# Tuning an antibody against an acyl carrier protein

The target is an acyl carrier protein from Paenibacillus. Its binding site combines a partly hydrophobic helix with an adjoining acidic loop.

Target sequence: MDPSQQIRELIIEVTKLEQDTPFSPDLPLSELGLHSMRVVELIVKLETAFDIEISDDVTVEDFQTLQHIISLVEGILNE

Starting antibody Fv: VH: QVQLVQSGAEVKKPGASVKVSCKASGYGFDFPLIGWFRQAPGQGLEWIGDISWSDGETNYNEIFKGKATMTADTSTNTAYMELSSLRSEDTAVYYCSRTRLLYIYAYWGQGTLVTVSS VL: DIQMTQRPDSLSASVGDRVTMSCKSSQSLYDENLEIDLLTWYQQKPGQPPKLLIYWASKRRSGVPDRFSGSGSGTDFTFTISSLQPEDIATYYCQNAYTVFTTFGQGTKVEIK

The two are predicted to dock like this:
Amino acid sequence: MDPSQQIRELIIEVTKLEQDTPFSPDLPLSELGLHSMRVVELIVKLETAFDIEISDDVTVEDFQTLQHIISLVEGILNE
Amino acid sequence: QVQLVQSGAEVKKPGASVKVSCKASGYGFDFPLIGWFRQAPGQGLEWIGDISWSDGETNYNEIFKGKATMTADTSTNTAYMELSSLRSEDTAVYYCSRTRLLYIYAYWGQGTLVTVSS
Amino acid sequence: DIQMTQRPDSLSASVGDRVTMSCKSSQSLYDENLEIDLLTWYQQKPGQPPKLLIYWASKRRSGVPDRFSGSGSGTDFTFTISSLQPEDIATYYCQNAYTVFTTFGQGTKVEIK
């Protein structure tokens, strides 16, 4: 599965949105209800789905939009 | 990278108090807990309690309530644990540790030996 | 409180041996929402703090050699060293990462014979 599509599906799952809810890759995910514990939940699901360990120096800004998360995950996968 | 550096070893008499510091650096984006642990000579690890960096909320192991007091100073990136009314059985190495995700204690200080003897 | 029981209390093995130890929890550590087991394994060498090796029962922390592995689910967990090395002399602890009121197993001491 394309990483970007898989990440989108995880965001939809964590934020409790309907399957196939459309949103721009540049939309602030806080507008979808991604905050606090949902960010922690998303990180856990990303690490398990992609078998990665997200670095400690990652910031809340790195989770601001779908595009930021795609870039973060793809960066780790290409190491 | 996250590093935790604890204050040095202490020798105390029964009835005294001790305050151990834990200076943390290299913060991540999560809402970490700083946990405190005790390990008596030849024994396993015992959780004392934890404190949240974000709001200062604390959780104590029941057996340490009234004995241990945890605080945090985010302006200096330092957590503290004070033990009061020391007894000889409080002789142990005391560790601070920082969580990574949920209750995974991924980062540990070097330990502080507290010796209580008359 | 969740009780964590490790077996054996100690073991002695030769360099190159496969070493296994168990950890049992008094209640399930499986989180249905996250779909992971919240069980952690640590190594502690004499005079040193614990070092995280395995989290979520089976995921190896970055930089940990692949001879270290974890398995199991629910209440029954296993930690394995596939080929024991001299530097693996240590006590190994499992930890309940399921609740804030964390508990450790009593430890399994590993020695070279």
């Amino acid at each position: 599965m394309d990483p970007s599509q898989q990440i989108r599906e995880l965001i939809i799952e964590v934020t409790k949105l309907e399957q196939d809810t459309p949103f721009s890759p540049d939309l602030p995910l806080s507008e979808l209800g991604l905050h606090s514990m949902r960010v922690v939940e998303l990180i856990v699901k990303l690490e398990t789905a992609f078998d990665i360990e997200i670095s400690d120096d990652v910031t809340v800004e790195d989770f601001q939009t779908l595009q930021h998360i795609i870039s973060l995950v793809e960066g780790i996968l290409n190491e | 990278q996250v590093q935790l550096v604890q204050s040095g070893a202490e020798v105390k008499k029964p009835g005294a108090s001790v305050k151990v510091s834990c200076k943390a650096s290299g913060y991540g984006f999560d809402f970490p807990l700083i946990g405190w642990f005790r390990q008596a000579p030849g024994q396993g690890l015992e959780w004392i309690g934890d404190i949240s960096w974000s709001d200062g909320e604390t959780n104590y192991n029941e057996i340490f309530k009234g004995k241990a007091t945890m605080t945090a100073d985010t302006s200096t990136n330092t957590a503290y644990m004070e033990l009061s009314s020391l007894r000889s059985e409080d002789t142990a190495v005391y560790y601070c540790s920082r969580t990574r995700l949920l209750y995974i204690y991924a980062y540990w200080g070097q330990g502080t030996l507290v010796t209580v003897s008359s | 409180d969740i009780q964590m029981t490790q077996r054996p209390d100690s073991l002695s093995a030769s360099v190159g041996d496969r070493v296994t130890m168990s950890c049992k929890s008094s209640q399930s550590l499986y989180d249905e929402n996250l779909e992971i087991d919240l069980l952690t394994w640590y190594q502690q060498k004499p005079g040193q703090p614990p070092k995280l090796l395995i989290y979520w029962a089976s995921k190896r922390r970055s930089g940990v050699p692949d001879r270290f592995s974890g398995s199991g689910s629910g209440t029954d967990f296993t930690f394995t060293i596939s080929s024991l090395q001299p530097e693996d002399i240590a006590t190994y602890y499992c930890q309940n990462a399921y609740t804030v009121f964390t508990t450790f197993g009593q430890g399994t001491k590993v020695e070279i014979k």

Heavy and light chain residues carry the prefixes H: and L:, target residues have none, and numbering is sequential along each chain. Nothing here has been made or tested, so all structures and binding effects are predictions. Each round mutates the current lead, initially the starting antibody.

## Round 1

H:Gly28 to Ile is paired with L:Leu34 to Ile. The glycine grazes Asp56 and Val58, while the leucine rests against Glu41 and Val44.

Binding is expected to decrease relative to the current lead. H:Ile28 finds no steady partner, L:Ile34 keeps only Val44, and L:Tyr55 loses its hydrogen bond to Glu53. Branching near the backbone may fit poorly at either position.

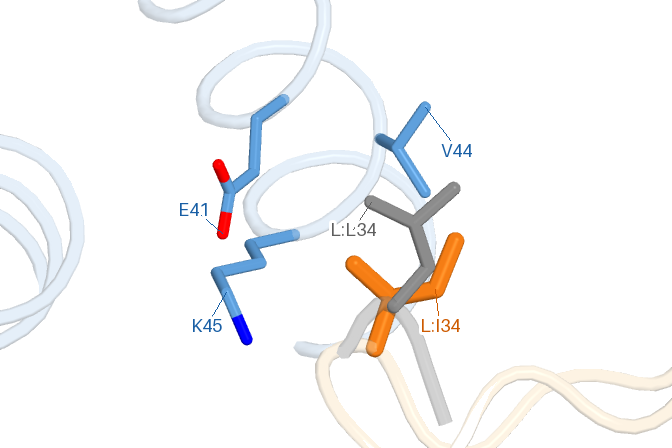
L:Leu34 to Ile beside Glu41, Val44 and Lys45, with the old side chain gray, the new orange and target residues blue. Throughout, dashed lines are the polar contacts of just the one model drawn; the text counts only contacts that most of the models share.

## Round 2

The mutations are H:Tyr27 to Ile, H:Phe29 to Trp and H:Pro32 to Gln. The tyrosine brushes Asp56, the proline has no lasting contact, and the phenylalanine lies against Ile43, Ile54, Val58, Thr59 and Phe63.

This combination improves predicted affinity and becomes the current lead. H:Trp29 covers Ile43, Ile54, Asp56 and Val58 and hydrogen-bonds to the Val58 backbone, while H:Gln32 bonds to Asp56. Both side chains offer donors their predecessors lack, which plausibly helps, though neither is tried alone.

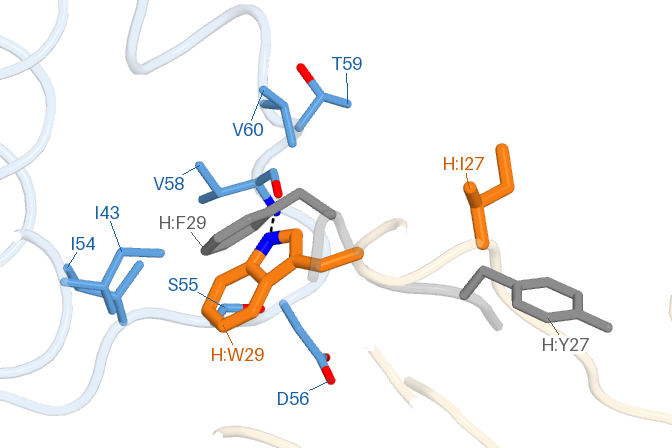
H:Phe29 to Trp and H:Tyr27 to Ile, with Ile43, Ile54, Asp56 and Val58.

## Round 3

L:Ile36 to His accompanies L:Tyr55 to Lys. The isoleucine skims Val44 and Thr48, and the framework tyrosine hydrogen-bonds to Glu53.

Once these are introduced, the modelled interaction weakens. L:His36 bonds to Thr48 and L:Lys55 forms a salt bridge with Glu47, but the Glu53 bond disappears and L:Trp56 leaves Glu47. The new polar pairs may not repay those losses.

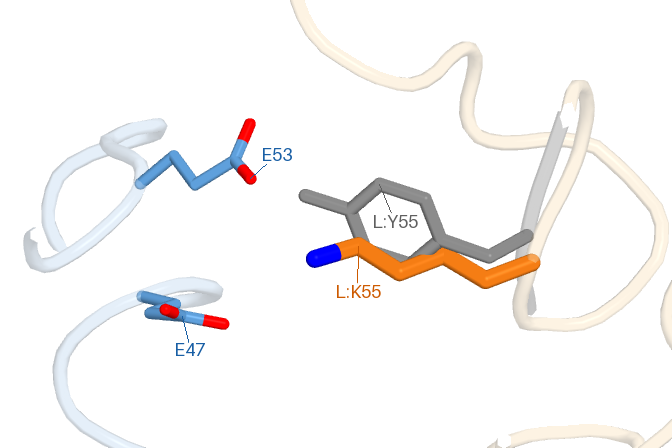
L:Tyr55 to Lys, with Glu47 and Glu53.

## Round 4

H:Gly28 to Ala comes with L:Asn33 to Thr. The glycine grazes Asp56. The asparagine hydrogen-bonds to Glu41 and, through its backbone, to Lys45.

The variant is predicted to behave much like the current lead and is not kept. H:Ala28 brushes Val58 and Val60, and L:Thr33 retains only the backbone bond, suggesting that the Glu41 bond is dispensable.

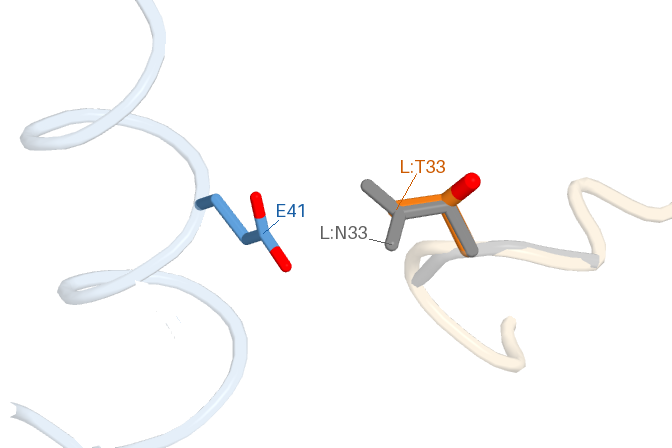
L:Asn33 to Thr, with Glu41.

## Round 5

H:Ile27 to Tyr and H:Trp29 to Phe restore starting residues, alongside H:Gln32 to Tyr. The isoleucine has no steady partner, the tryptophan spans Ile43 and the loop, and the glutamine bonds to Asp56.

The computed result is weaker binding. H:Phe29 packs broadly and bonds backbone to backbone with Val58, but H:Tyr27 only grazes the loop and H:Tyr32 holds no contact. Hydrophobic packing apparently cannot replace the side-chain hydrogen bonds.

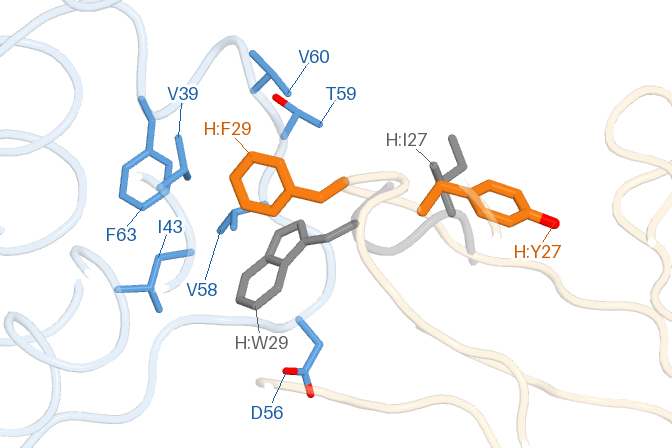
H:Trp29 to Phe and H:Ile27 to Tyr, with Ile43, Asp56, Val58 and Phe63.

## Round 6

H:Arg100 to Lys joins L:Ser62 to Ala. The arginine, in CDR-H3, pairs with Glu47 and bonds to the Ile54 backbone. The serine's backbone bonds to Glu53.

Binding is expected to fall below that of the current lead. These interactions survive and H:Lys100 adds a salt bridge to Glu53, while L:Tyr55 switches from Glu53 to Glu47. Arginine's flat, branched tip may organize this network better.

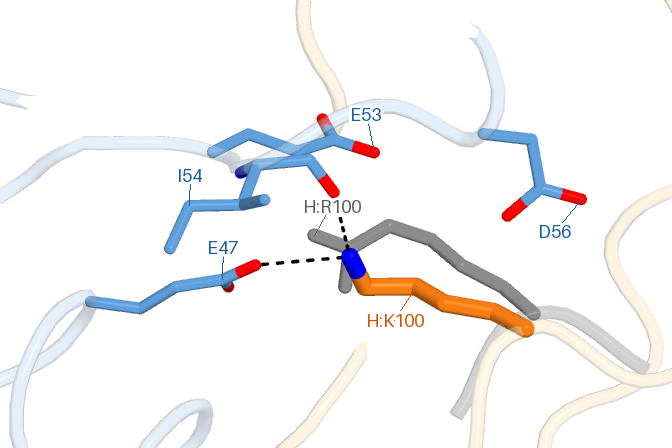
H:Arg100 to Lys, with Glu47, Glu53 and Ile54.

## Round 7

H:Ile104 to Ala and L:Ile36 to Val shorten side chains in CDR-H3 and CDR-L1. The former isoleucine has no stable target contact, and the latter skims Val44 and Thr48.

The pair improves predicted affinity and is carried forward. H:Ala104 still has no partner, and L:Val36 just reaches Thr48. The contacts do not explain the gain.

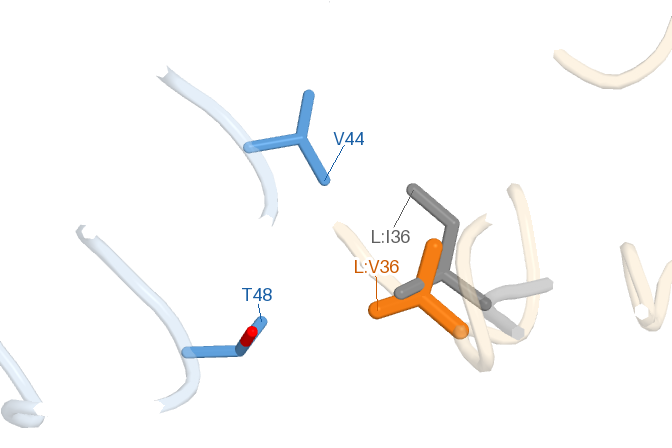
L:Ile36 to Val, with Val44 and Thr48.

## Round 8

H:Tyr103 to Arg is combined with L:Ser62 to Gly. The tyrosine lacks a steady contact, while the serine's backbone bonds to Glu53.

With both introduced, the modelled interaction strengthens, giving a new lead. L:Gly62 keeps the bond and H:Arg103 has no fixed partner, so direct contacts offer no explanation. Added positive charge might attract the acidic target from a distance.

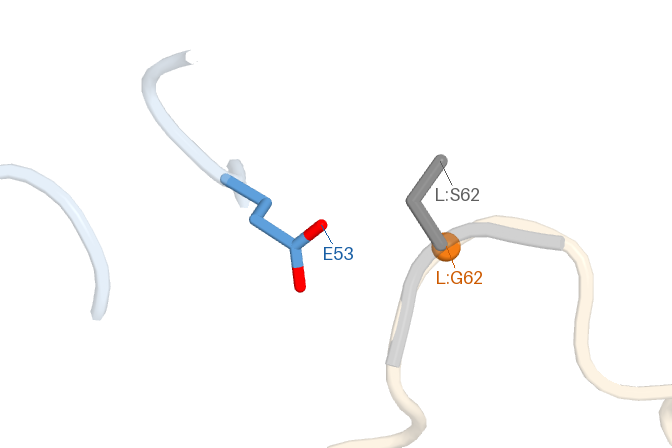
L:Ser62 to Gly, with Glu53.

## Round 9

H:Gly28 to Gln accompanies L:Tyr55 to Asp. The glycine brushes Asp56, and the tyrosine both leans on Glu53 and bonds to it.

The variant is predicted to be a poorer binder. Neither new residue engages the target, and H:Gln32 loses its Asp56 bond. An aspartate near Glu47 and Glu53 probably suffers repulsion.

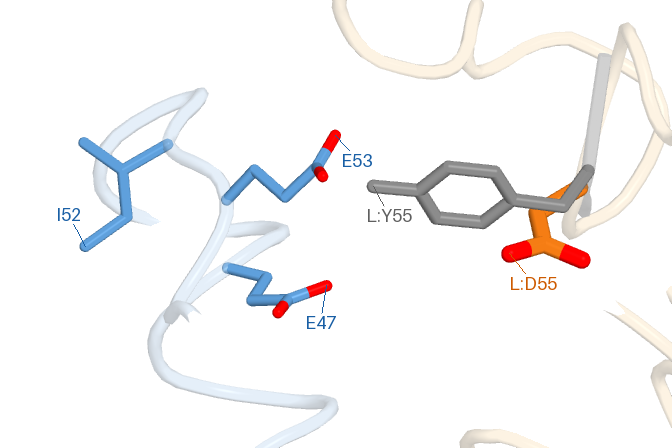
L:Tyr55 to Asp, with Glu47, Ile52 and Glu53.

## Round 10

This round tries H:Trp29 to Ala, L:Leu34 to Lys and L:Trp56 to His. H:Trp29 spans Ile43 and the loop, the leucine meets Glu41 and Val44, and L:Trp56 covers Val44, Glu47 and Thr48.

Computed binding is far weaker. L:Lys34 keeps the leucine's partners, but H:Ala29 merely grazes the loop and L:His56 retains only Val44. Losing so much aromatic surface is the likely cost.

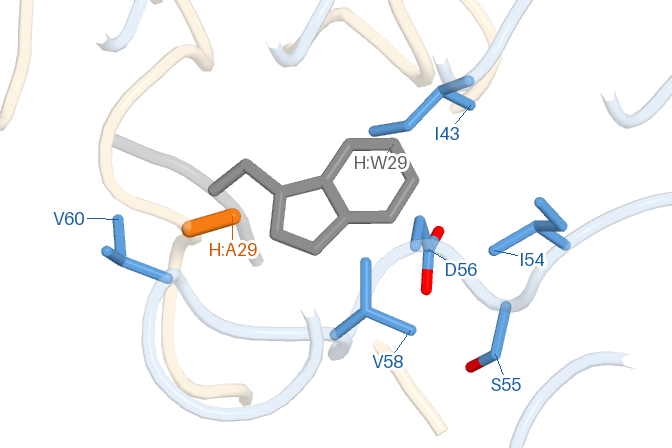
H:Trp29 to Ala, with Ile43, Ile54, Asp56 and Val58.

## Round 11

H:Tyr107 to Arg is paired with L:Leu34 to Phe. The tyrosine rests on Asp56 and bonds to it, while the leucine contacts Glu41 and Val44.

Binding is expected to decrease. H:Arg107 forms salt bridges with Asp56 and Asp57, and L:Phe34 adds Val40, but H:Trp29 slides from Ile43, Ser55 and Asp56 to Val39, Val58 and Thr59. That displacement may outweigh the additions.

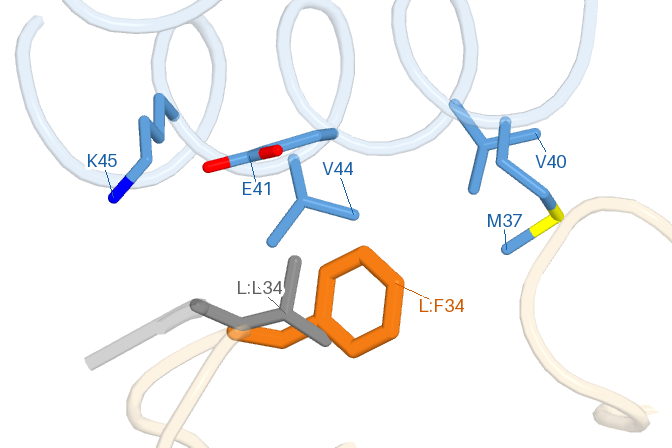
L:Leu34 to Phe, with Val40, Glu41 and Val44.

## Round 12

L:Leu34 to Phe returns, now with H:Trp29 to Tyr. The leucine sits on Glu41 and Val44. The tryptophan contacts Ile43, Ile54, Ser55 and Asp56 and bonds to the Val58 backbone.

These mutations weaken predicted affinity. L:Phe34 keeps the leucine's partners, but H:Tyr29 makes only glancing contacts and H:Gln32 releases Asp56. Tyrosine seemingly cannot reproduce tryptophan's shape and donor placement.

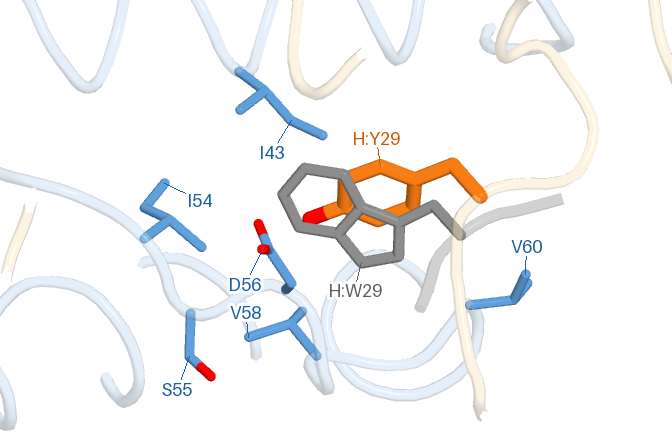
H:Trp29 to Tyr, with Ile43, Ile54, Ser55 and Val58.

## Round 13

H:Tyr107 to Lys and L:Tyr55 to Arg replace tyrosines that pack against and bond to Asp56 and Glu53, respectively.

Once both are in place, the modelled interaction weakens sharply. L:Arg55 pairs with Glu47 and Glu53, but H:Lys107 hardly reaches the loop, the antibody shifts, and H:Trp29 loses much of its packing. Complementary charge appears a poor substitute for fit.

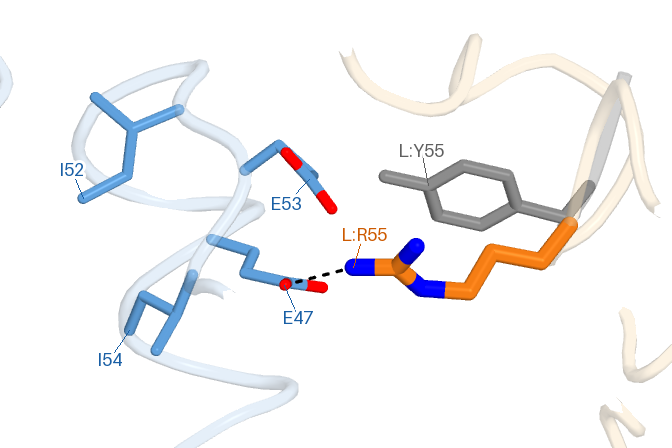
L:Tyr55 to Arg, with Glu47 and Glu53.

## Round 14

The mutations are H:Gln32 to Ser, H:Leu101 to Phe and L:Asn33 to Lys. The glutamine bonds to Asp56, the leucine covers Ile43 and Val44, and the asparagine bonds to Glu41 and Lys45.

The variant is predicted to be a severely compromised binder. L:Lys33 gains a salt bridge to Glu41, but H:Ser32 loses Asp56, H:Phe101 and H:Leu102 both lose Val44, and H:Trp29 drops its Val58 bond. Serine may be too short and phenylalanine too bulky.

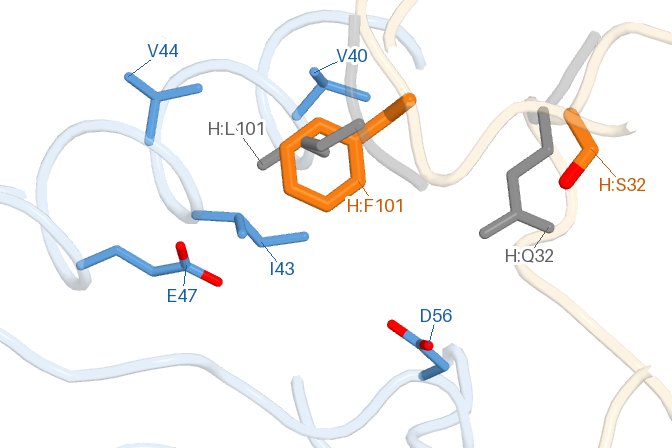
H:Leu101 to Phe and H:Gln32 to Ser, with Ile43, Val44 and Asp56.

## Round 15

H:Leu102 to Phe comes with L:Arg61 to Gln. The leucine nestles against Val40 and Val44, and the arginine forms a salt bridge with Glu53.

The computed result is far weaker binding, with no reliable placement of the antibody from which to read contacts. Crowding at the helix and the lost charge pair are both possible causes.

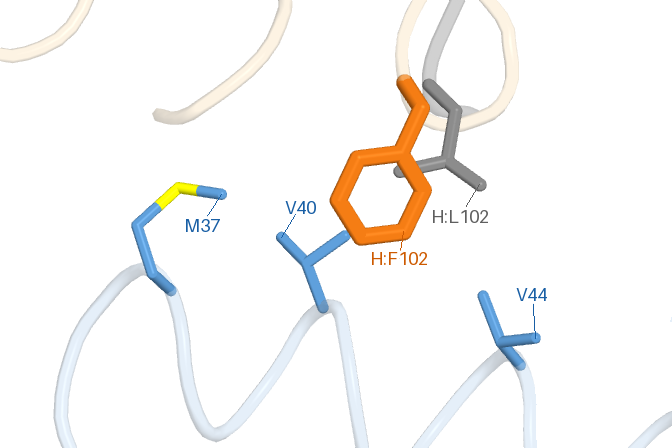
H:Leu102 to Phe, with Met37, Val40 and Val44.

## Round 16

H:Gly28 to Leu and H:Phe31 to Pro accompany the reversion L:Gly62 to Ser. Beforehand, H:Gly28 grazes Asp56, the phenylalanine touches Val40, and the L:Gly62 backbone bonds to Glu53.

Binding is expected to drop. The Val40 and Glu53 contacts persist, but H:Leu28 finds no partner, and H:Trp29 and H:Gln32 both lose Asp56. The heavy chain mutations may reshape CDR-H1.

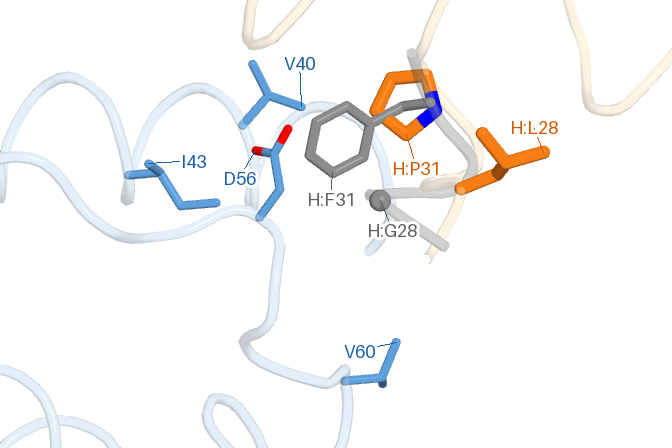
H:Phe31 to Pro and H:Gly28 to Leu, with Val40, Ile43 and Asp56.

## Round 17

H:Arg100 to Val joins L:Leu34 to Tyr and L:Glu35 to Tyr. The arginine engages Glu47, Glu53 and the Ile54 backbone, the leucine meets Glu41 and Val44, and the glutamate lies near the similarly charged Glu13.

The combination greatly weakens predicted affinity and leaves the complex too uncertain to describe. Losing the arginine's network plausibly outweighs any relief of repulsion, though the tyrosines may also contribute.

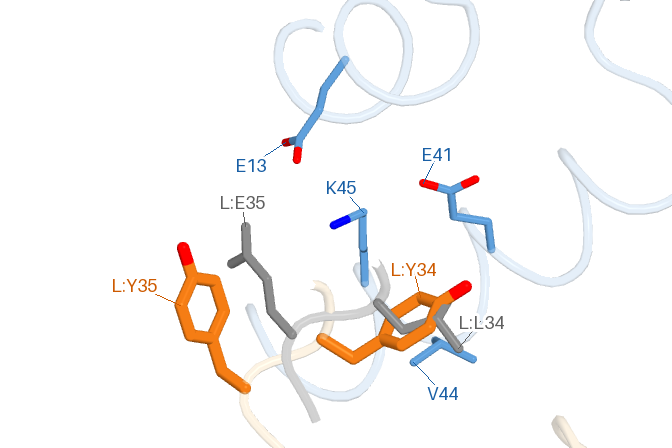
L:Leu34 to Tyr and L:Glu35 to Tyr, with Glu13, Glu41 and Val44.

## What the target wants from a binder

The best design is the lead from round 8, which has a confidently modelled interface and is predicted to bind far better than the start. It carries H:Tyr27 to Ile, H:Phe29 to Trp, H:Pro32 to Gln, H:Tyr103 to Arg, H:Ile104 to Ala, L:Ile36 to Val and L:Ser62 to Gly.

Final sequence: VH: QVQLVQSGAEVKKPGASVKVSCKASGIGWDFQLIGWFRQAPGQGLEWIGDISWSDGETNYNEIFKGKATMTADTSTNTAYMELSSLRSEDTAVYYCSRTRLLRAYAYWGQGTLVTVSS VL: DIQMTQRPDSLSASVGDRVTMSCKSSQSLYDENLEVDLLTWYQQKPGQPPKLLIYWASKRRGGVPDRFSGSGSGTDFTFTISSLQPEDIATYYCQNAYTVFTTFGQGTKVEIK

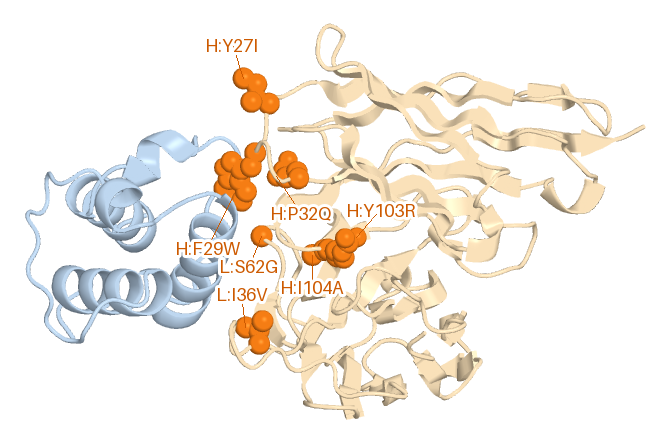
The final complex, with the target pale blue, the antibody pale orange and side chains that differ from the start as orange spheres.

Because mutations always come in groups, preferences at single positions are inferences. Along the helix, the predictions favor leucines at H:101, H:102 and L:34 around Val40, Ile43 and Val44, with the broad ring of L:Trp56 alongside. Between helix and loop, they favor H:Trp29 and H:Arg100, which each combine side-chain contacts with a bond to the target's backbone. On the acidic loop, they favor neutral donors: H:Gln32 and H:Tyr107 for Asp56, and L:Tyr55 for Glu53. L:Lys59 and L:Arg61 add salt bridges to Asp51 and Glu53.

The predictions argue against shrinking the tryptophans, replacing the interface leucines with aromatics, going beyond alanine in size at H:28, or placing either charge at L:55. Positive charge may help away from direct contact, as at H:103, but the predictions favor preserving existing packing and hydrogen bonds over trading them for new salt bridges.